Biochemist: An arginine on one of the target's helices stands out, held by the starting antibody through both a salt bridge and a hydrogen bond. The target is an HNH endonuclease from an unclassified Mesorhizobium, possibly just one domain of it.

Target: MEKRAAHVAVYRAIRSGKLTRGCCEVCGSEKNVDAHHAVEIDSEAYSKPLDSIVWLCRSHHRRLHSRLRKQGGAA

Starting Fv, heavy chain (HC) and light chain (LC): VH: QVQLVQSGAEVKKPGSSVKVSCKASGGTLLRYKVSWVRQAPGQGLEWMGGIYPLLDYANYAQKFQGRVTITADESTSTAYMELSSLRSEDTAVYYCARGYLLLLRGGMGVWGKGTTVTVSS VL: QSVLTQPPSVSAAPGQKVTISCSGSSSNIGAQSVSWYQQLPGTAPKLLIYDNNKRPSGIPDRFSGSKSGTSATLGITGLQTGDEADYYCGTPDYSSGARVVFGGGTKLTVL

Modelled complex:
């Protein structure tokens, strides 16, 4: 529930101009950049959806999720 | 309470290599960006590069591209920086520093005490 | 030289205030969050300010930060002799990858 609401909040903020999509924080790419809510560091990330965003290109975002699953942690 | 423990001082000859270690004590490096920053005597801070250990992704300042390699060992929570083809200008204190993946805008929150590398003939 | 420009030195008496400027570009300060570091003589740098204006736990509120356009400012009020140190600004710069750039540093002398 909270995860879906956080994604909607990000989408609306970008569309309204309240939030500007950044570059991938890993590689600097501007292509296919997703908002990642880093629950692996802050369990409250979804409850503050615009304050806890890490910008990641799709490639690094997918790799991060894959590596977090292998560590036994759920994102 | 995380501390970054760096390897001891090094004296090296020109043309050789040095490898400095940075081990997390009381915490982990795995989920964080680890940066290497050096400071020559009387000079400012100079970012050399960094690694995201969980992603196995390293990047480097253009000045050091081709001479620096940054790696991490997940099992020991240790990052490494190796600088090759040493010159006298590489004499400096080398720091490791840990940030957050979540908050790259959070800066480098935890620093090692530094490793002095002296390059002399 | 350093990508970010800081004055080489500033000075003031105990109890006074100073500001330290950091000038960058649209690819770094203009687009990214600024951090400030204190380096006491003979020690490693220490984070003072992150995300332009936020203080880590343990940093007193007499240290402040702000950002406008491509410039950032560190403010220090109620100066103490223990504040005598070098101060650096730093920020990500993604114009050539995910790199970090620092200012050249500012030496603060408390007279």

Structural biologist: That is R67. Numbering is sequential along each chain, and residues without HC or LC are the target's. Every structure and binding effect here is computed, and none is measured.

Framework residue HC E74 supplies the salt bridge, and the backbone of HC L54 the hydrogen bond. CDR-H2 covers that helix and the loop around V26, while CDR-H3 reaches I41, D51 and V54.

Biochemist: The first candidate is HC R105K, in CDR-H3. How does it fare?

Structural biologist: It ranks about level with the start, which remains the working design. Arginine hydrogen-bonds to the backbone of D51, whereas lysine only grazes L50. That bond apparently contributes little.

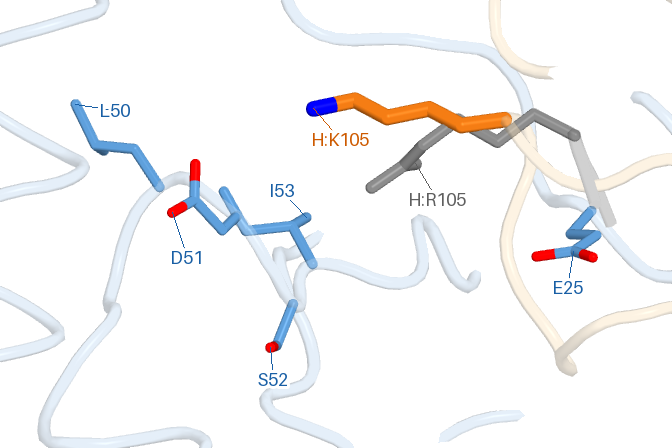
HC R105K near E25, L50, D51, S52 and I53, with the old side chain gray, the new one orange and target residues blue. Throughout, dashed lines are the polar contacts of just the one model drawn; the description keeps to bonds found in a majority of the models.

Biochemist: What about HC L54Y, in CDR-H2?

Structural biologist: It ranks lower and is dropped. Leucine nestles among L64, R67, L68 and Q71, but with tyrosine the complex cannot be modelled confidently. A large polar ring may fit poorly against that helix, though no reliable contacts show it.

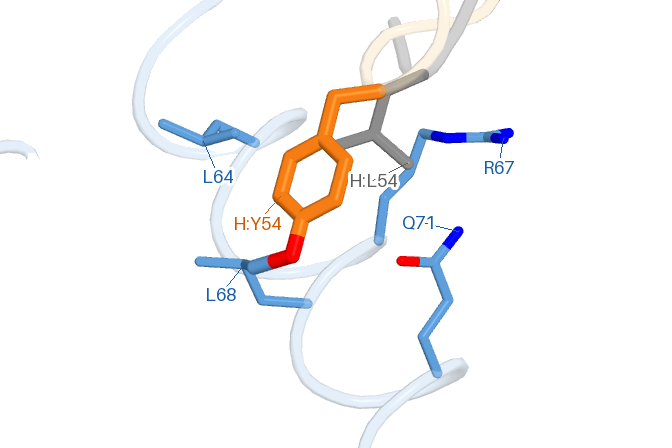
HC L54Y with target L64, R67, L68 and Q71.

Biochemist: And HC G106R with LC V100T, in the two CDR3 loops?

Structural biologist: The pair comes out ahead in the prediction and becomes the working design. Neither position touches the target consistently, before or after. Nearby, HC L102 gains contact with E40, and the HC L104 backbone bonds to E25. The effect may run through loop shape, and neither substitution can be credited alone.

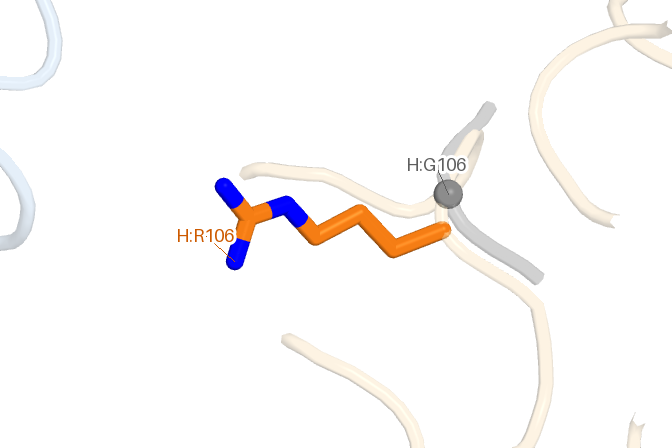
HC G106R, with no target residue close enough to draw.

Biochemist: What happens with HC L54F, HC L55I and HC Y57W together in CDR-H2?

Structural biologist: That candidate scores below the working design and is set aside. Phenylalanine keeps the contacts with R67 and L68 and adds L64 and Q71. Isoleucine retains those with V26, R63 and L64, and tryptophan adds a hydrogen bond to H60. Elsewhere, CDR-H3 gains L56 and V54, but HC L30 loses Q71 and HC L102 loses I41. Extra bulk may disturb neighbouring loops, although the contacts give no clear cause.

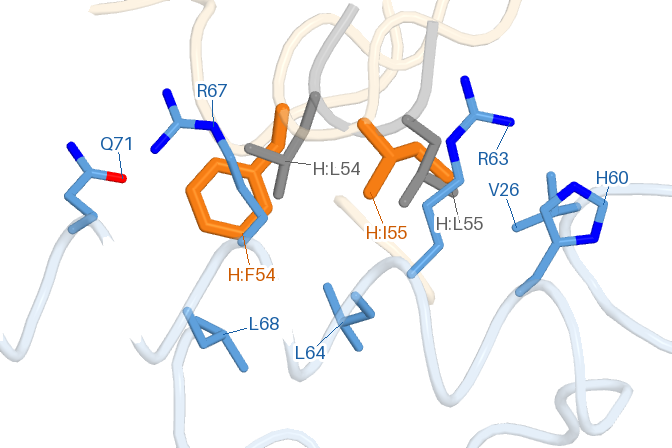
HC L55I and HC L54F beside V26, H60, R63, L64, R67, L68 and Q71.

Biochemist: What does HC T28S do in CDR-H1?

Structural biologist: Predicted affinity is essentially unchanged, and threonine stays. Neither side chain engages the target, so the missing methyl group has no contact to lose.

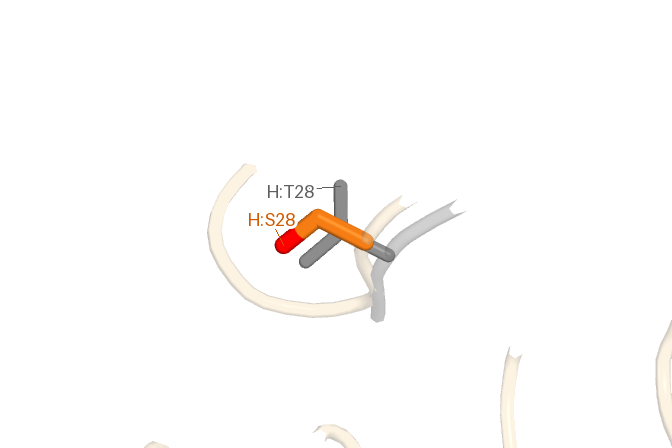
HC T28S, with no target residue within drawing range.

Biochemist: How about HC R31Y in CDR-H1, combined with HC L103S and LC P92N in the CDR3 loops?

Structural biologist: This ranks higher, and all three are carried forward. HC Y31 keeps the arginine's contact with L68 and also lies against E40. HC S103 gives up the leucine's contact with I41 but hydrogen-bonds to E25 through both backbone and side chain. LC position 92 stays off the target.

HC L102 leaves A38, E40 and I41, while HC Y32 picks up I41 and HC Y100 meets A38 and bonds to E40. Aromatic cover for that loop and a hydroxyl for E25 both plausibly help, but their shares cannot be separated.

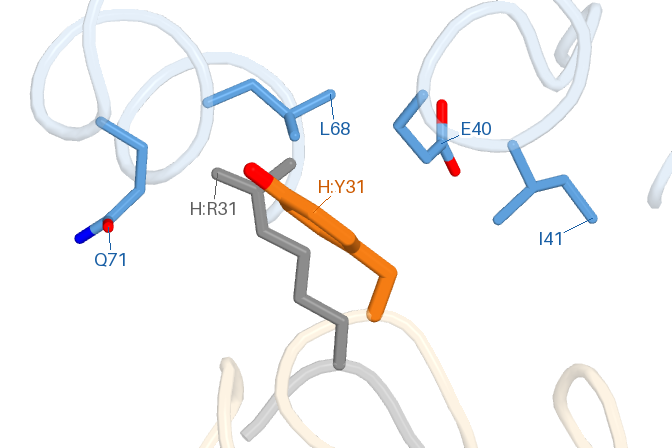
HC R31Y with target E40, I41, L68 and Q71.

Biochemist: And HC Y100R with HC R106Y, both in CDR-H3?

Structural biologist: They come out behind in the prediction, so neither is kept. HC Y100 rests against A38, E40, I41 and V54 and bonds to E40, and arginine holds none of this. HC Y106 bonds to the D51 backbone, where the arginine only brushes the surface. Losing the ring at HC position 100 probably outweighs that gain.

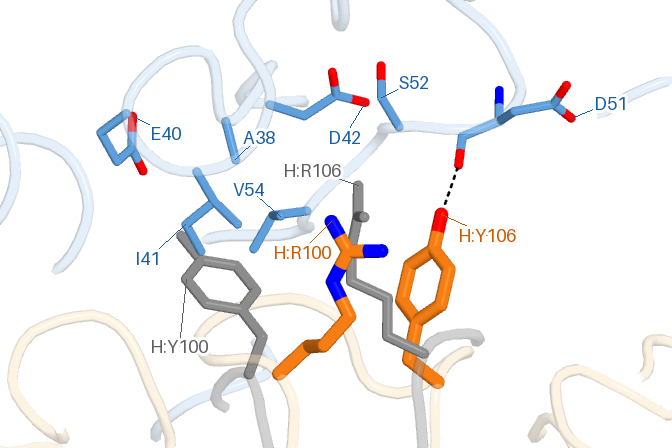
HC Y100R and HC R106Y near A38, E40, I41, D42, D51, S52 and V54.

Biochemist: Where does a candidate with HC Y31G, HC P53L and HC L104S land, one in each heavy-chain CDR?

Structural biologist: It scores far below the working design and is discarded. Glycine gives up the tyrosine's contacts with E40 and L68, and HC Y100 loses A38 and E40 too. HC position 53 only skims R67 either way, while HC S104 adds a backbone bond to E25 where leucine has no stable contact. I suspect the uncovered E40 patch, although replacing proline could also loosen CDR-H2.

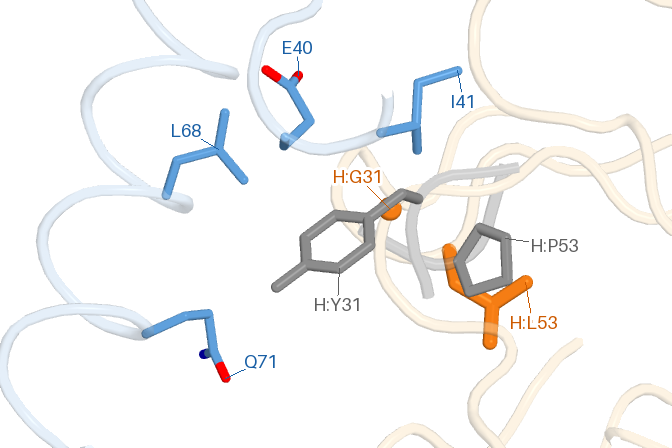
HC Y31G and HC P53L with target E40, I41, L68 and Q71.

Biochemist: What about HC N59W, in CDR-H2?

Structural biologist: Predicted affinity is higher, making this the working design. Asparagine has no lasting contact, whereas tryptophan lies against V26 and hydrogen-bonds to its backbone. An indole offers a broad nonpolar face and an NH donor, which seems to suit that loop.

The antibody also settles differently. HC L55 trades V26 for H60, HC E74 bonds to Q71 and the HC L102 backbone bonds to E25, while HC Y57 loses H60 and HC Y100 loses A38.

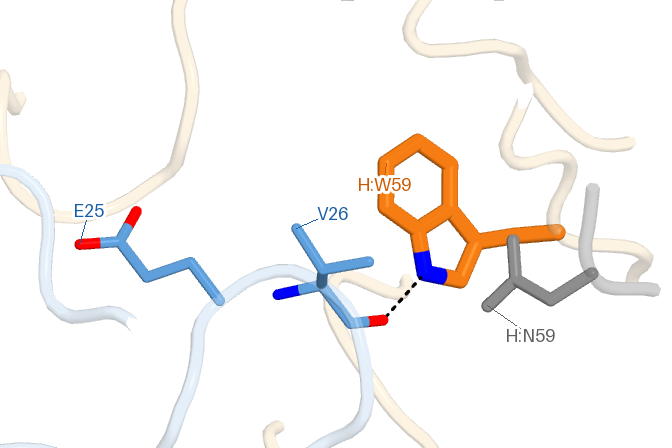
HC N59W beside E25 and V26.

Biochemist: How does HC R105K fare on this background?

Structural biologist: It again ranks about the same, and arginine is retained. Here the arginine forms a salt bridge with D51 and lysine makes no regular contact, so even that charge pair seems dispensable.

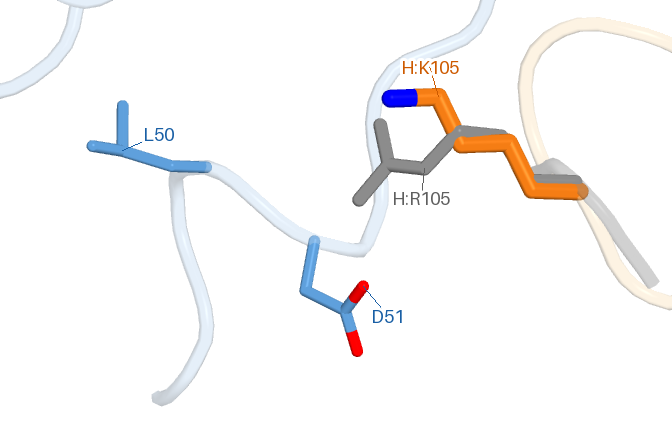
HC R105K near L50 and D51.

Biochemist: And LC A31R with LC S33G, in CDR-L1?

Structural biologist: The pair ranks lower and is not adopted. Neither original residue contacts the target, nor does the glycine, but LC R31 forms a salt bridge with E30. Meanwhile HC L55 loses H60, and the bonds from HC L102 to E25 and from HC S103 to the I53 backbone disappear. A peripheral gain may be costing more central contacts.

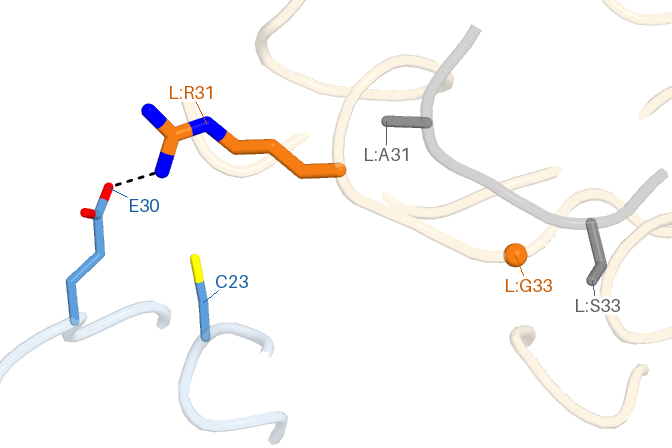
LC A31R and LC S33G with target C23 and E30.

Biochemist: What does HC T28S do in the current working design?

Structural biologist: This time it comes out behind in the prediction, so threonine stays. Neither residue touches the target, yet the antibody repositions, losing the HC L55 contact with H60 and the bonds from HC E74 to Q71 and HC L102 to E25. The contacts do not explain why so small a change moves it.

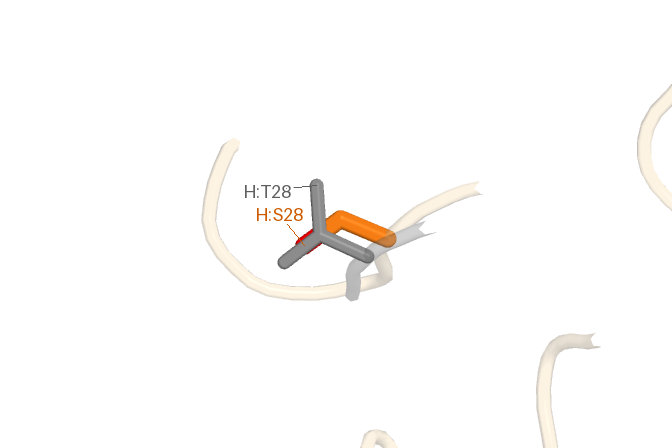
HC T28S, with no target residue near enough to show.

Biochemist: What about HC S103D, in CDR-H3?

Structural biologist: Predicted affinity is much lower, and serine is kept. Aspartate preserves the backbone bond to E25 but loses serine's other bonds, to E25 and the I53 backbone. The binding position changes, and HC W59 loses its bond to V26. A carboxylate cannot donate as a hydroxyl does, and it probably repels E25.

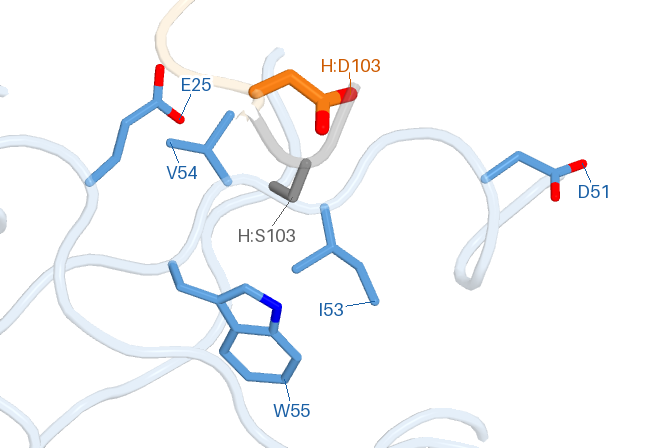
HC S103D among E25, D51, I53, V54 and W55.

Biochemist: And HC S103E?

Structural biologist: It scores below the working design and is dropped too. Glutamate keeps none of serine's bonds, HC L102 loses its bond to E25, and HC L104 leaves A38 and S52. Both acids point to a preference for a small, neutral donor here.

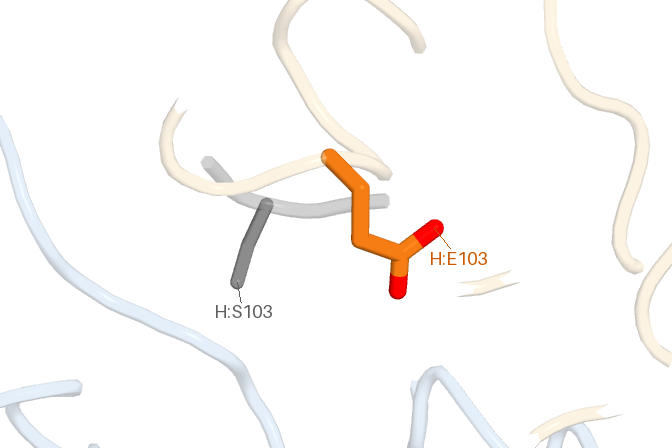
HC S103E, with the old binder laid onto the new pose and no target residue close enough to draw.

Biochemist: How do HC L104G, HC R105K and LC A31R fare together?

Structural biologist: They rank far lower, leaving the working design as it is. Glycine forfeits the leucine's contacts with A38, S52 and V54, lysine loses the D51 salt bridge, and LC R31 again pairs with E30. The antibody moves, and HC L101 loses V54. Since HC R105K alone is neutral, the lost leucine is a likely cause, though LC A31R may contribute.

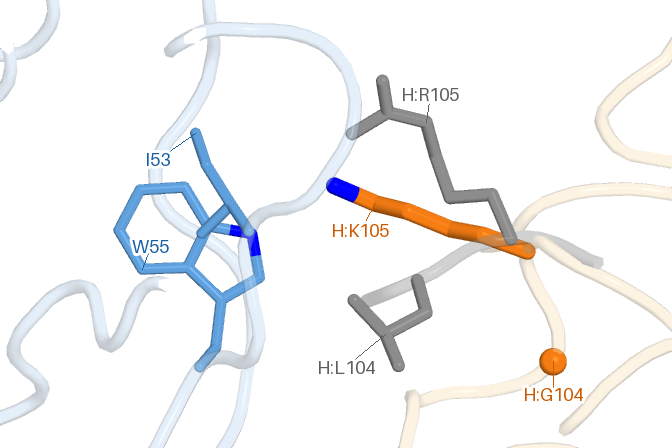
HC L104G and HC R105K near I53 and W55, with the old binder laid onto the new pose.

Biochemist: Which design is best overall?

Structural biologist: The one carrying HC R31Y, HC N59W, HC L103S, HC G106R, LC P92N and LC V100T. It ranks far higher than the start, with a confidently predicted interface.

Final design: VH: QVQLVQSGAEVKKPGSSVKVSCKASGGTLLYYKVSWVRQAPGQGLEWMGGIYPLLDYAWYAQKFQGRVTITADESTSTAYMELSSLRSEDTAVYYCARGYLLSLRRGMGVWGKGTTVTVSS VL: QSVLTQPPSVSAAPGQKVTISCSGSSSNIGAQSVSWYQQLPGTAPKLLIYDNNKRPSGIPDRFSGSKSGTSATLGITGLQTGDEADYYCGTNDYSSGARTVFGGGTKLTVL

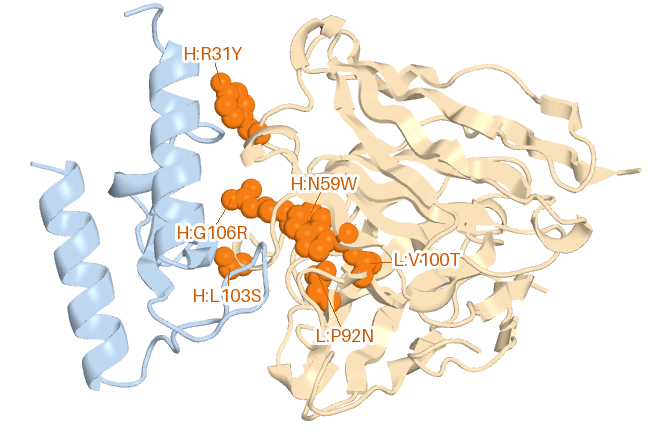
The whole final complex, with the target pale blue, the binder pale orange and side chains that differ from the start as orange spheres.

Biochemist: So what does this target want from a binder?

Structural biologist: The predictions favor a heavy-chain interface, with HC L54 and HC L55 along the helix bearing L64 and R67, and HC E74 paired with R67. They favor tryptophan at HC 59 against V26, and a small hydroxyl side chain at HC 103 bonding to E25 and the I53 backbone. Tyrosines at HC 31 and HC 100 by E40 and I41, and HC L104 over A38 and V54, also look valuable, though that evidence comes from combined substitutions.

They disfavor acids at HC 103, tyrosine at HC 54, and combinations that enlarge the helix-facing CDR-H2 residues or remove those tyrosines or HC L104. Outlying salt bridges to D51 or E30 show no clear predicted benefit, so the nonpolar fit and the hydrogen bonds around E25 and V26 come first.